The target is the bacterial 16S rRNA (guanine(966)-N(2))-methyltransferase RsmD.

Target sequence: MRVITGSAKGRKLKMPKGGKTRPAMDKVKGSTFNIIASLVHEARFLDMFAGSGNLGIEGLSRGGSYAAFVDASRECTKTISENLEITQLSEKGEVFTMDCLKFLHTFKADPFDIVFIDPPYLKGLLEPLLAFIPECSLFTKETLFIIERQKKDIIGIETLPAYKLLDERNFGDTVLTFFRLT

Starting minibinder: SLKEEIKKILDELMEASAEILVILHRKVVEAHKKGDKEAKQKYYRLWREELKVLLKILSEQEKLN

A model of the two together, with the target as the first chain:
């Protein structure tokens, strides 16, 4: 996986152990950042279930001001830290080895502008986050949330009064869901 | 230690509450798809009440750190 554009364009990112599949994710990442392009400059990113940090690092490379990377796996957060050094973005990135829900409950900072959410498939980790997010001071009505999910994983954003569904994009079995707080 | 035992119990309670939220979330979605407004309102209320339980568990976990 490589950084597509910005200050770290072309830098190759390491993948965490056990995450060895290399799907054609450049297309999904490219499309995501084309859609959000006008929002990226000086944006504060939150990359939840961050894995390799691929999305948050792309945001920083394209001119984001800050990114928080959250993953419960030490293997993942070690990889994220290495990738921040490879891309020379460590000064703008902060890495947390934590359960994502505990992170949201305890972390205090200025609100995030763009939030990436890419939970493990069918682990029941997304729904508690969706319940808590409206109570969380880290987000505003202007915060853009982006869920990357499998097509089979029905989340029903449009059924929840707290959220406004903005868009969905399909890439084979992958769906990107864009939403904000009501 | 007693503190370590309480931490383990709170972790178990957090996991149980999270699982209840998953179940209630899916019931809201199912009720919506069926057009069952009464069931949807009921499950959404229960979902919000379970969130209060989860928040209390998280607050107690924070006190032990």
């Amino acid at each position: 996986m490589r950084v597509i554009t910005g200050s770290a364009k072309g830098r190759k990112l390491k993948m965490p152990k056990g995450g060895k599949t290399r799907p054609a994710m450049d297309k999904v990442k490219g499309s995501t950042f084309n859609i959000i392009a006008s929002l990226v400059h000086e944006a504060r990113f939150l990359d939840m279930f961050a894995g390799s940090g691929n999305l948050g690092i792309e945001g920083l490379s394209r001119g984001g001001s800050y990114a928080a990377f959250v993953d419960a796996s030490r293997e993942c957060t070690k990889t994220i830290s290495e990738n921040l050094e490879i891309t020379q973005l460590s000064e703008k990135g902060e890495v947390f080895t934590m359960d994502c829900l505990k992170f949201l409950h305890t972390f205090k900072a200025d609100p995030f502008d763009i939030v990436f959410i890419d939970p493990p498939y069918l682990k029941g980790l997304l729904e508690p986050l969706l319940a808590f997010i409206p109570e969380c001071s880290l987000f505003t009505k202007e915060t853009l949330f982006i869920i990357e999910r499998q097509k089979k994983d029905i989340i029903g954003i449009e059924t929840l009064p707290a959220y406004k569904l903005l868009d969905e994009r399909n890439f084979g079995d992958t769906v990107l869901t864009f939403f904000r707080l009501t | 230690s007693l503190k370590e035992e309480i931490k383990k119990i709170l972790d178990e309670l957090m996991e149980a509450s999270a699982e209840i939220l998953v179940i209630l979330h899916r019931k809201v979605v199912e009720a919506h798809k069926k057009g069952d407004k009464e069931a949807k309102q009921k499950y959404y209320r229960l979902w919000r009440e379970e969130l209060k339980v989860l928040l209390k568990i998280l607050s107690e976990q924070e006190k032990l750190n």

All structures and outcomes here are model predictions, and none has been checked by experiment.

If we introduce Leu21→Lys in the binder, the prediction is much looser binding. Leu21 rests against the target's Pro128 and Ala131, and with lysine the binder finds no reliable placement. This nonpolar patch probably cannot compensate for burying a charge.

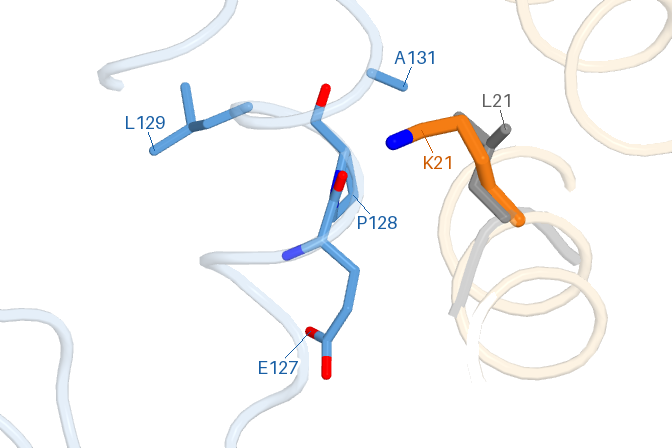
Leu21→Lys overlaid on the parent's pose near target Pro128 and Ala131, with the old side chain gray, the new one orange and target residues blue. Throughout, dashed lines are the polar contacts of just the one model drawn; the text goes by what most predictions agree on, which may be fewer bonds.

Consider Ala18→Gly, Leu21→Arg and Leu58→Arg together. Relative to the parent sequence, predicted affinity is sharply lowered, and the pose becomes uncertain. In the parent, Ala18 meets the target's Pro128, and Leu58 lies against its Leu101, Lys102 and His105. Charge at position 21 is again suspect, but so are a helix-loosening glycine and an arginine beside the target's lysine.

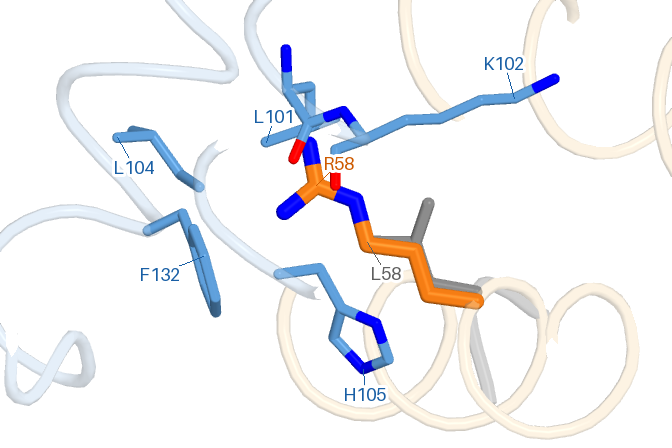
Leu58→Arg overlaid on the parent's pose near target Leu101, Lys102 and His105.

Arg26→Lys, Leu54→Phe and Glu62→Gln — predicted call: far worse. The original residues form a salt bridge to the target's Glu127 and touch its Leu101 and Thr106, respectively. The substitutions look conservative, yet this candidate has no dependable pose, so contacts cannot identify the cause.

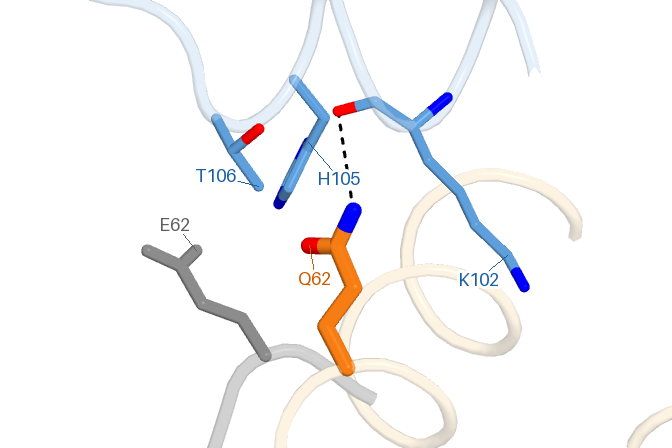
Glu62→Gln with target Lys102, His105 and Thr106.

Arg26→Val in the binder is expected to lower affinity for the target. Short, uncharged valine makes no lasting contact, so the salt bridge to the target's Glu127 disappears, a likely reason for the decline. The binder's Met14 also leaves the target's Lys102.

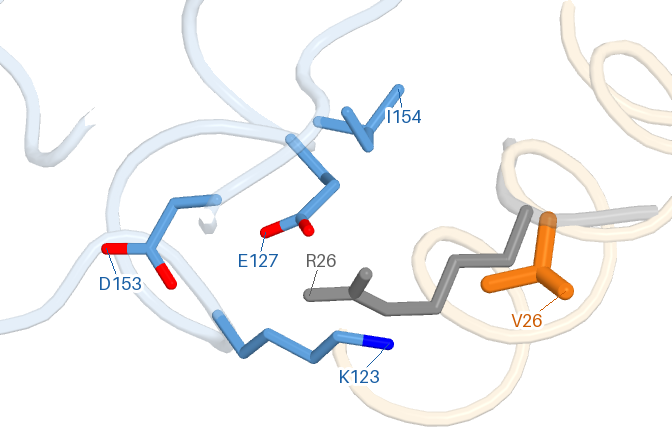
Arg26→Val with target Lys123, Glu127, Asp153 and Ile154.

With Lys40→His, we should see tighter binding in the model. Histidine keeps the hydrogen bond to the backbone of the target's Thr159 and also leans on Pro161, while the binder's His25 gains packing against the target's Ile155. A compact ring seems to suit this loop better than a flexible chain. This candidate becomes the parent sequence.

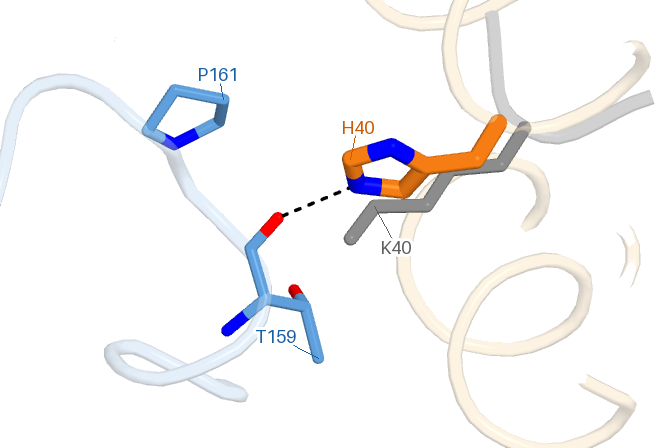
Lys40→His with target Thr159 and Pro161.

Take Ala18→Leu, Tyr44→Lys and Leu55→Ile. Computed affinity falls far below the parent's. The new residues still reach the target's Pro128, Pro161 and Phe132, respectively, and contacts appear at its Glu135 and His105. However, the packing just gained by the binder's His40 and His25 is lost, as is Met14's contact. The binder may sit differently, though no single substitution can be blamed.

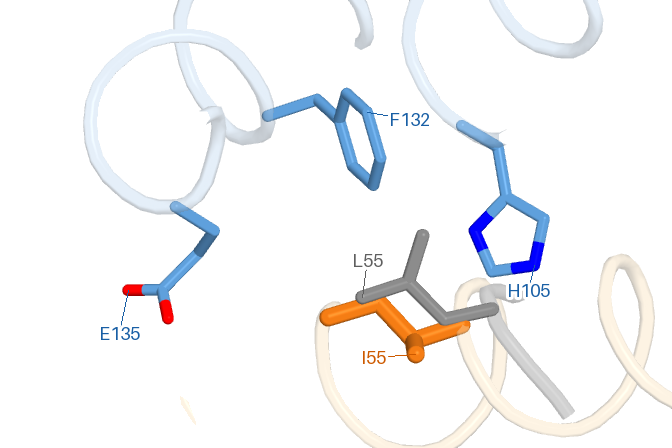
Leu55→Ile with target His105, Phe132 and Glu135.

Met14→Phe and Leu58→Ile — predicted call: no real difference. Phenylalanine takes over the contact with the target's Lys102, and isoleucine keeps those with Leu101, Lys102 and His105. The binder's Gln61 adds a hydrogen bond to Lys102. Both sites appear to tolerate another hydrophobic shape, and the parent stays.

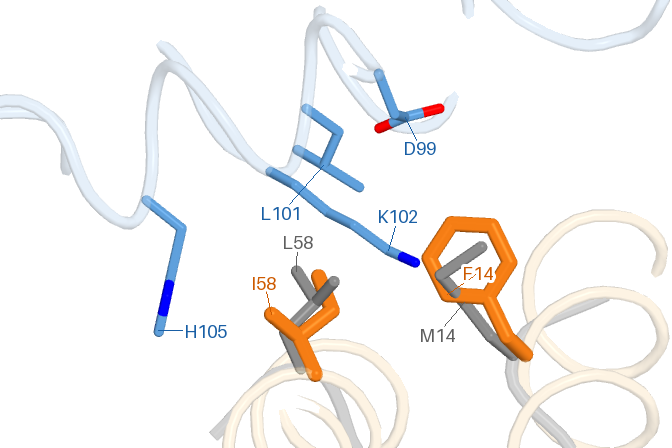
Met14→Phe and Leu58→Ile with target Asp99, Leu101, Lys102 and His105.

Tyr44→Arg is expected to reduce affinity greatly. Arginine still touches the target's Pro161, but the binder's Met14 and His25 lose their packing against the target's Lys102 and Ile155. An aromatic face may suit proline better than a long cationic chain does, which would also fit the earlier lysine result.

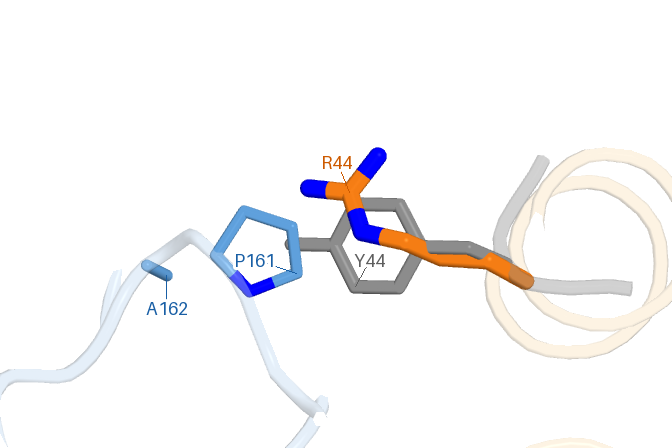
Tyr44→Arg with target Pro161 and Ala162.

If we introduce Leu21→Val, Tyr44→Glu and Glu62→Met, predicted binding holds steady. On the target, valine touches Glu127 and Pro128, glutamate keeps Pro161, and methionine gives up a hydrogen bond to His105 while contacting Lys102 and Thr106. The trouble at binder position 44 may therefore be positive charge more than loss of the ring, although the other substitutions could mask a cost. The parent is unchanged.

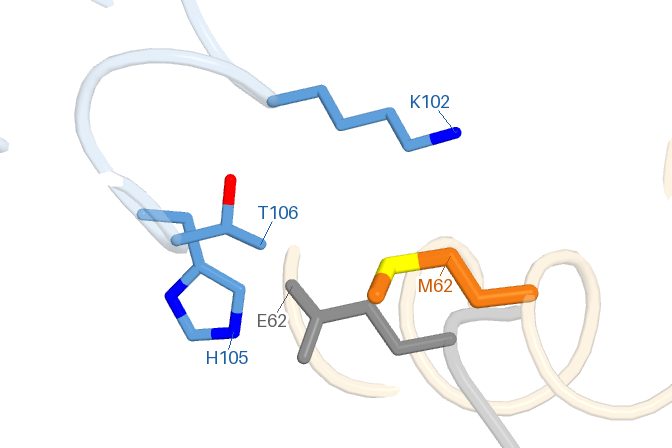
Glu62→Met with target Lys102, His105 and Thr106.

Consider Met14→Phe, Leu51→Val and Leu55→Lys. Modelled affinity is raised, and all three are carried forward. Lys55 preserves leucine's contact with the target's Phe132 and adds a salt bridge to Glu135, plausibly because lysine combines a hydrocarbon stem with a charged tip. Val51 keeps the target's Ala131 and Phe132 and adds Glu135, while Phe14 shifts from Lys102 to Leu101. The binder's Tyr44 also gains a hydrogen bond to the backbone of the target's Ala162. The salt bridge is an appealing explanation, but it is not isolated.

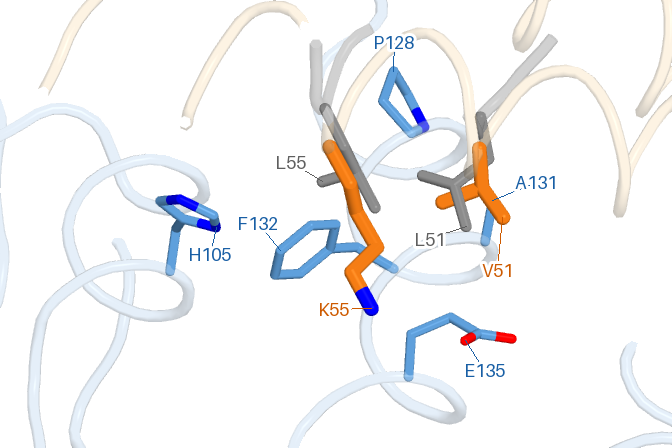
Leu51→Val and Leu55→Lys with target His105, Pro128, Ala131, Phe132 and Glu135.

Leu54→Glu and Leu58→Ser — predicted call: much worse. Leu54 only grazes the target's Leu101 and Phe132, whereas Leu58 sits against Lys102, His105 and Phe132. With an acid and a small polar residue in their place, the complex has no well-defined arrangement, probably because this patch loses its hydrophobic cover.

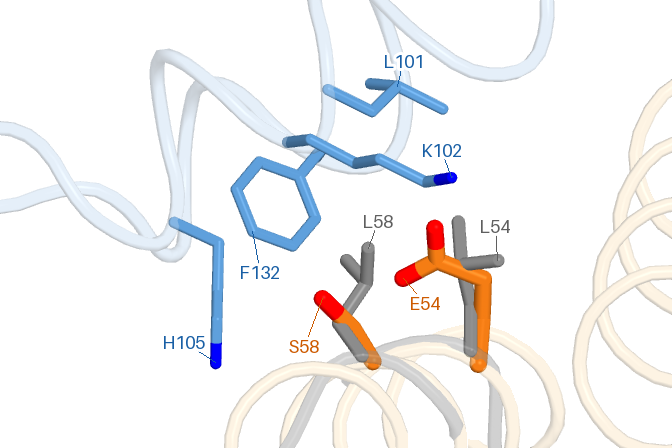
Leu54→Glu and Leu58→Ser overlaid on the parent's pose near target Leu101, Lys102, His105 and Phe132.

His25→Tyr with His32→Tyr is expected to leave affinity about intact. Tyr25 retains the hydrogen bond to the backbone of the target's Ile155 and extends its packing from Glu127 and Leu160 to Leu130 and Ile155. Tyr32 reaches the target's Glu158 as well as Thr159. The binder's Ala18 and Leu21 lose contact with the target's Pro128 and Ala131, respectively, perhaps offsetting those gains. The histidines stay.

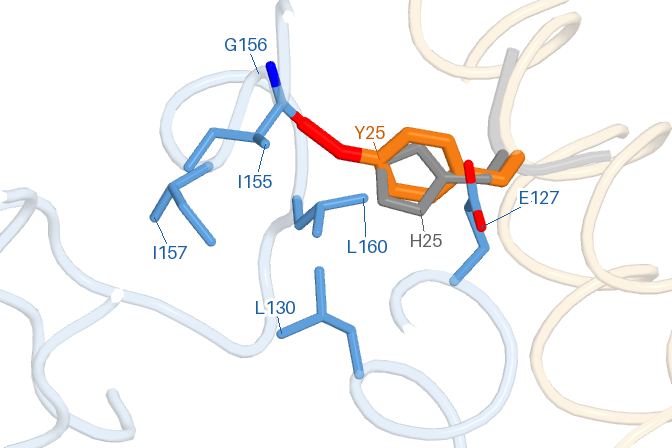
His25→Tyr with target Glu127, Leu130, Ile155 and Leu160.

If we introduce the reversion Phe14→Met, predicted binding is again steady. Methionine keeps the target's Leu101 and adds Lys102. Phenylalanine remains in the parent, but this result suggests that the earlier gain came mainly from Val51, Lys55 or both.

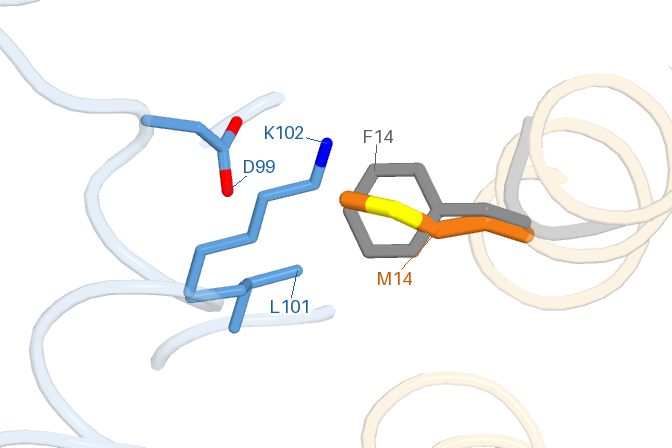
Phe14→Met with target Asp99, Leu101 and Lys102.

Take Ala18→Thr, His32→Tyr and Leu58→Ile. Computed affinity is neither clearly raised nor lowered. Threonine and tyrosine keep the target's Pro128 and Thr159, and isoleucine adds Leu101 to its contacts. The binder's Lys55 loses its salt bridge to the target's Glu135, so that bridge is either dispensable or compensated here. The parent stands.

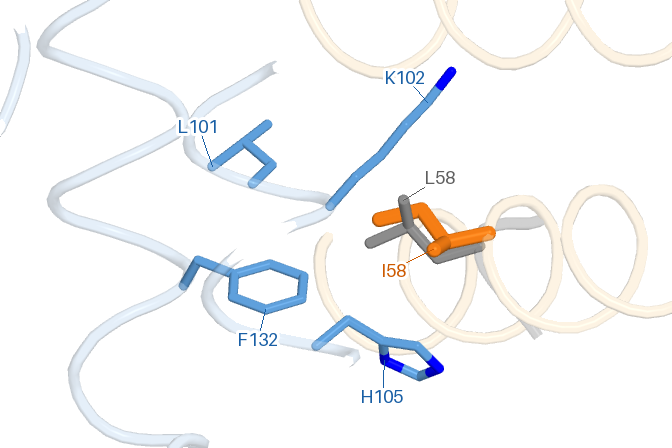
Leu58→Ile with target Leu101, Lys102, His105 and Phe132.

Leu21→Asn, Arg48→Glu and Gln61→Lys — predicted call: worse. Asparagine keeps the target's Pro128 but loses Ala131. Arg48 and Gln61 only brush the target's Glu135 and Lys102, and their replacements make no stable contact. The binder's Val51 and Lys55 also lose packing against Glu135. Each new charge lies near a like charge on the target, so repulsion may compound a poor polar fit at position 21.

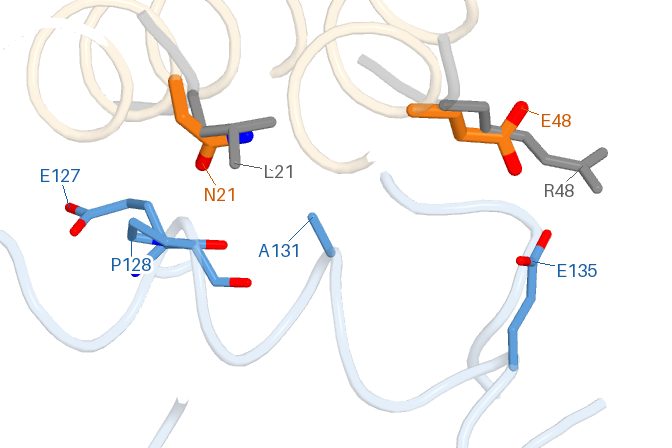
Leu21→Asn and Arg48→Glu with target Glu127, Pro128, Ala131 and Glu135.

Ala18→Thr with Trp47→Gln is expected to raise affinity, and both are kept. Threonine stays against the target's Pro128, while glutamine retains Ala131 but gives up tryptophan's contacts with Leu130 and Leu160. These contacts do not explain the gain. Thr18 brought no improvement in different company, which hints at a role for Gln47 without establishing it.

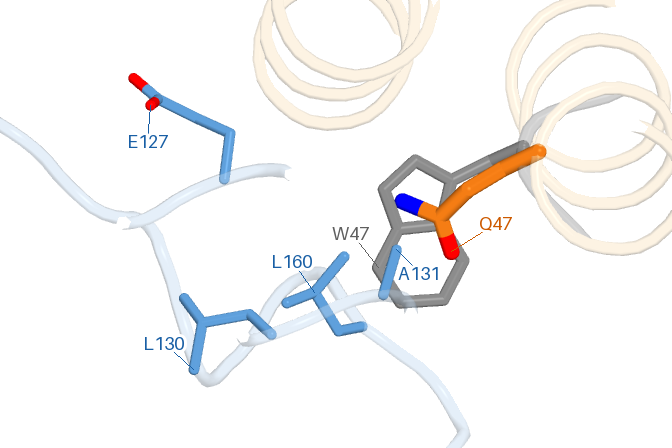
Trp47→Gln with target Glu127, Leu130, Ala131 and Leu160.

This candidate is the best overall, with a confidently modelled interface and far better predicted binding than the start. It carries Met14→Phe, Ala18→Thr, Lys40→His, Trp47→Gln, Leu51→Val and Leu55→Lys.

Final sequence: SLKEEIKKILDELFEASTEILVILHRKVVEAHKKGDKEAHQKYYRLQREEVKVLKKILSEQEKLN

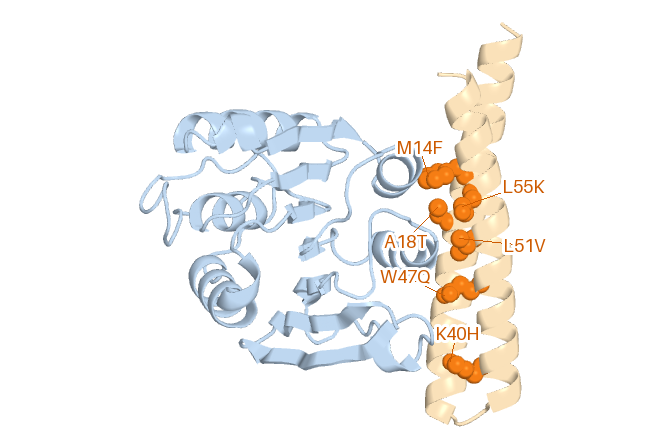
The final complex, with the target pale blue, the binder pale orange and side chains that differ from the start as orange spheres.

The predictions favor nonpolar cover for the target's Leu101, Pro128, Ala131 and Phe132: leucine or valine at binder positions 21 and 51, leucine or isoleucine at 58, and phenylalanine or methionine at 14. Along the target's loop from Ile155 to Ala162, they favor rings that both pack and hydrogen-bond to backbone, namely histidine or tyrosine at 25, histidine at 40 and tyrosine at 44. The binder's Arg48 and Lys55 pair with the target's Glu135, and position 47 does not need a large aromatic. Arg26 is worth keeping, although its salt bridge is not among the final contacts.

The predictions disfavor lysine at binder position 21, arginine at 44 and valine at 26. Evidence from combined substitutions also cautions against other polar residues at 21, lysine at 44, polar residues at 54 and 58, and like charges facing the target's Glu135 or Lys102.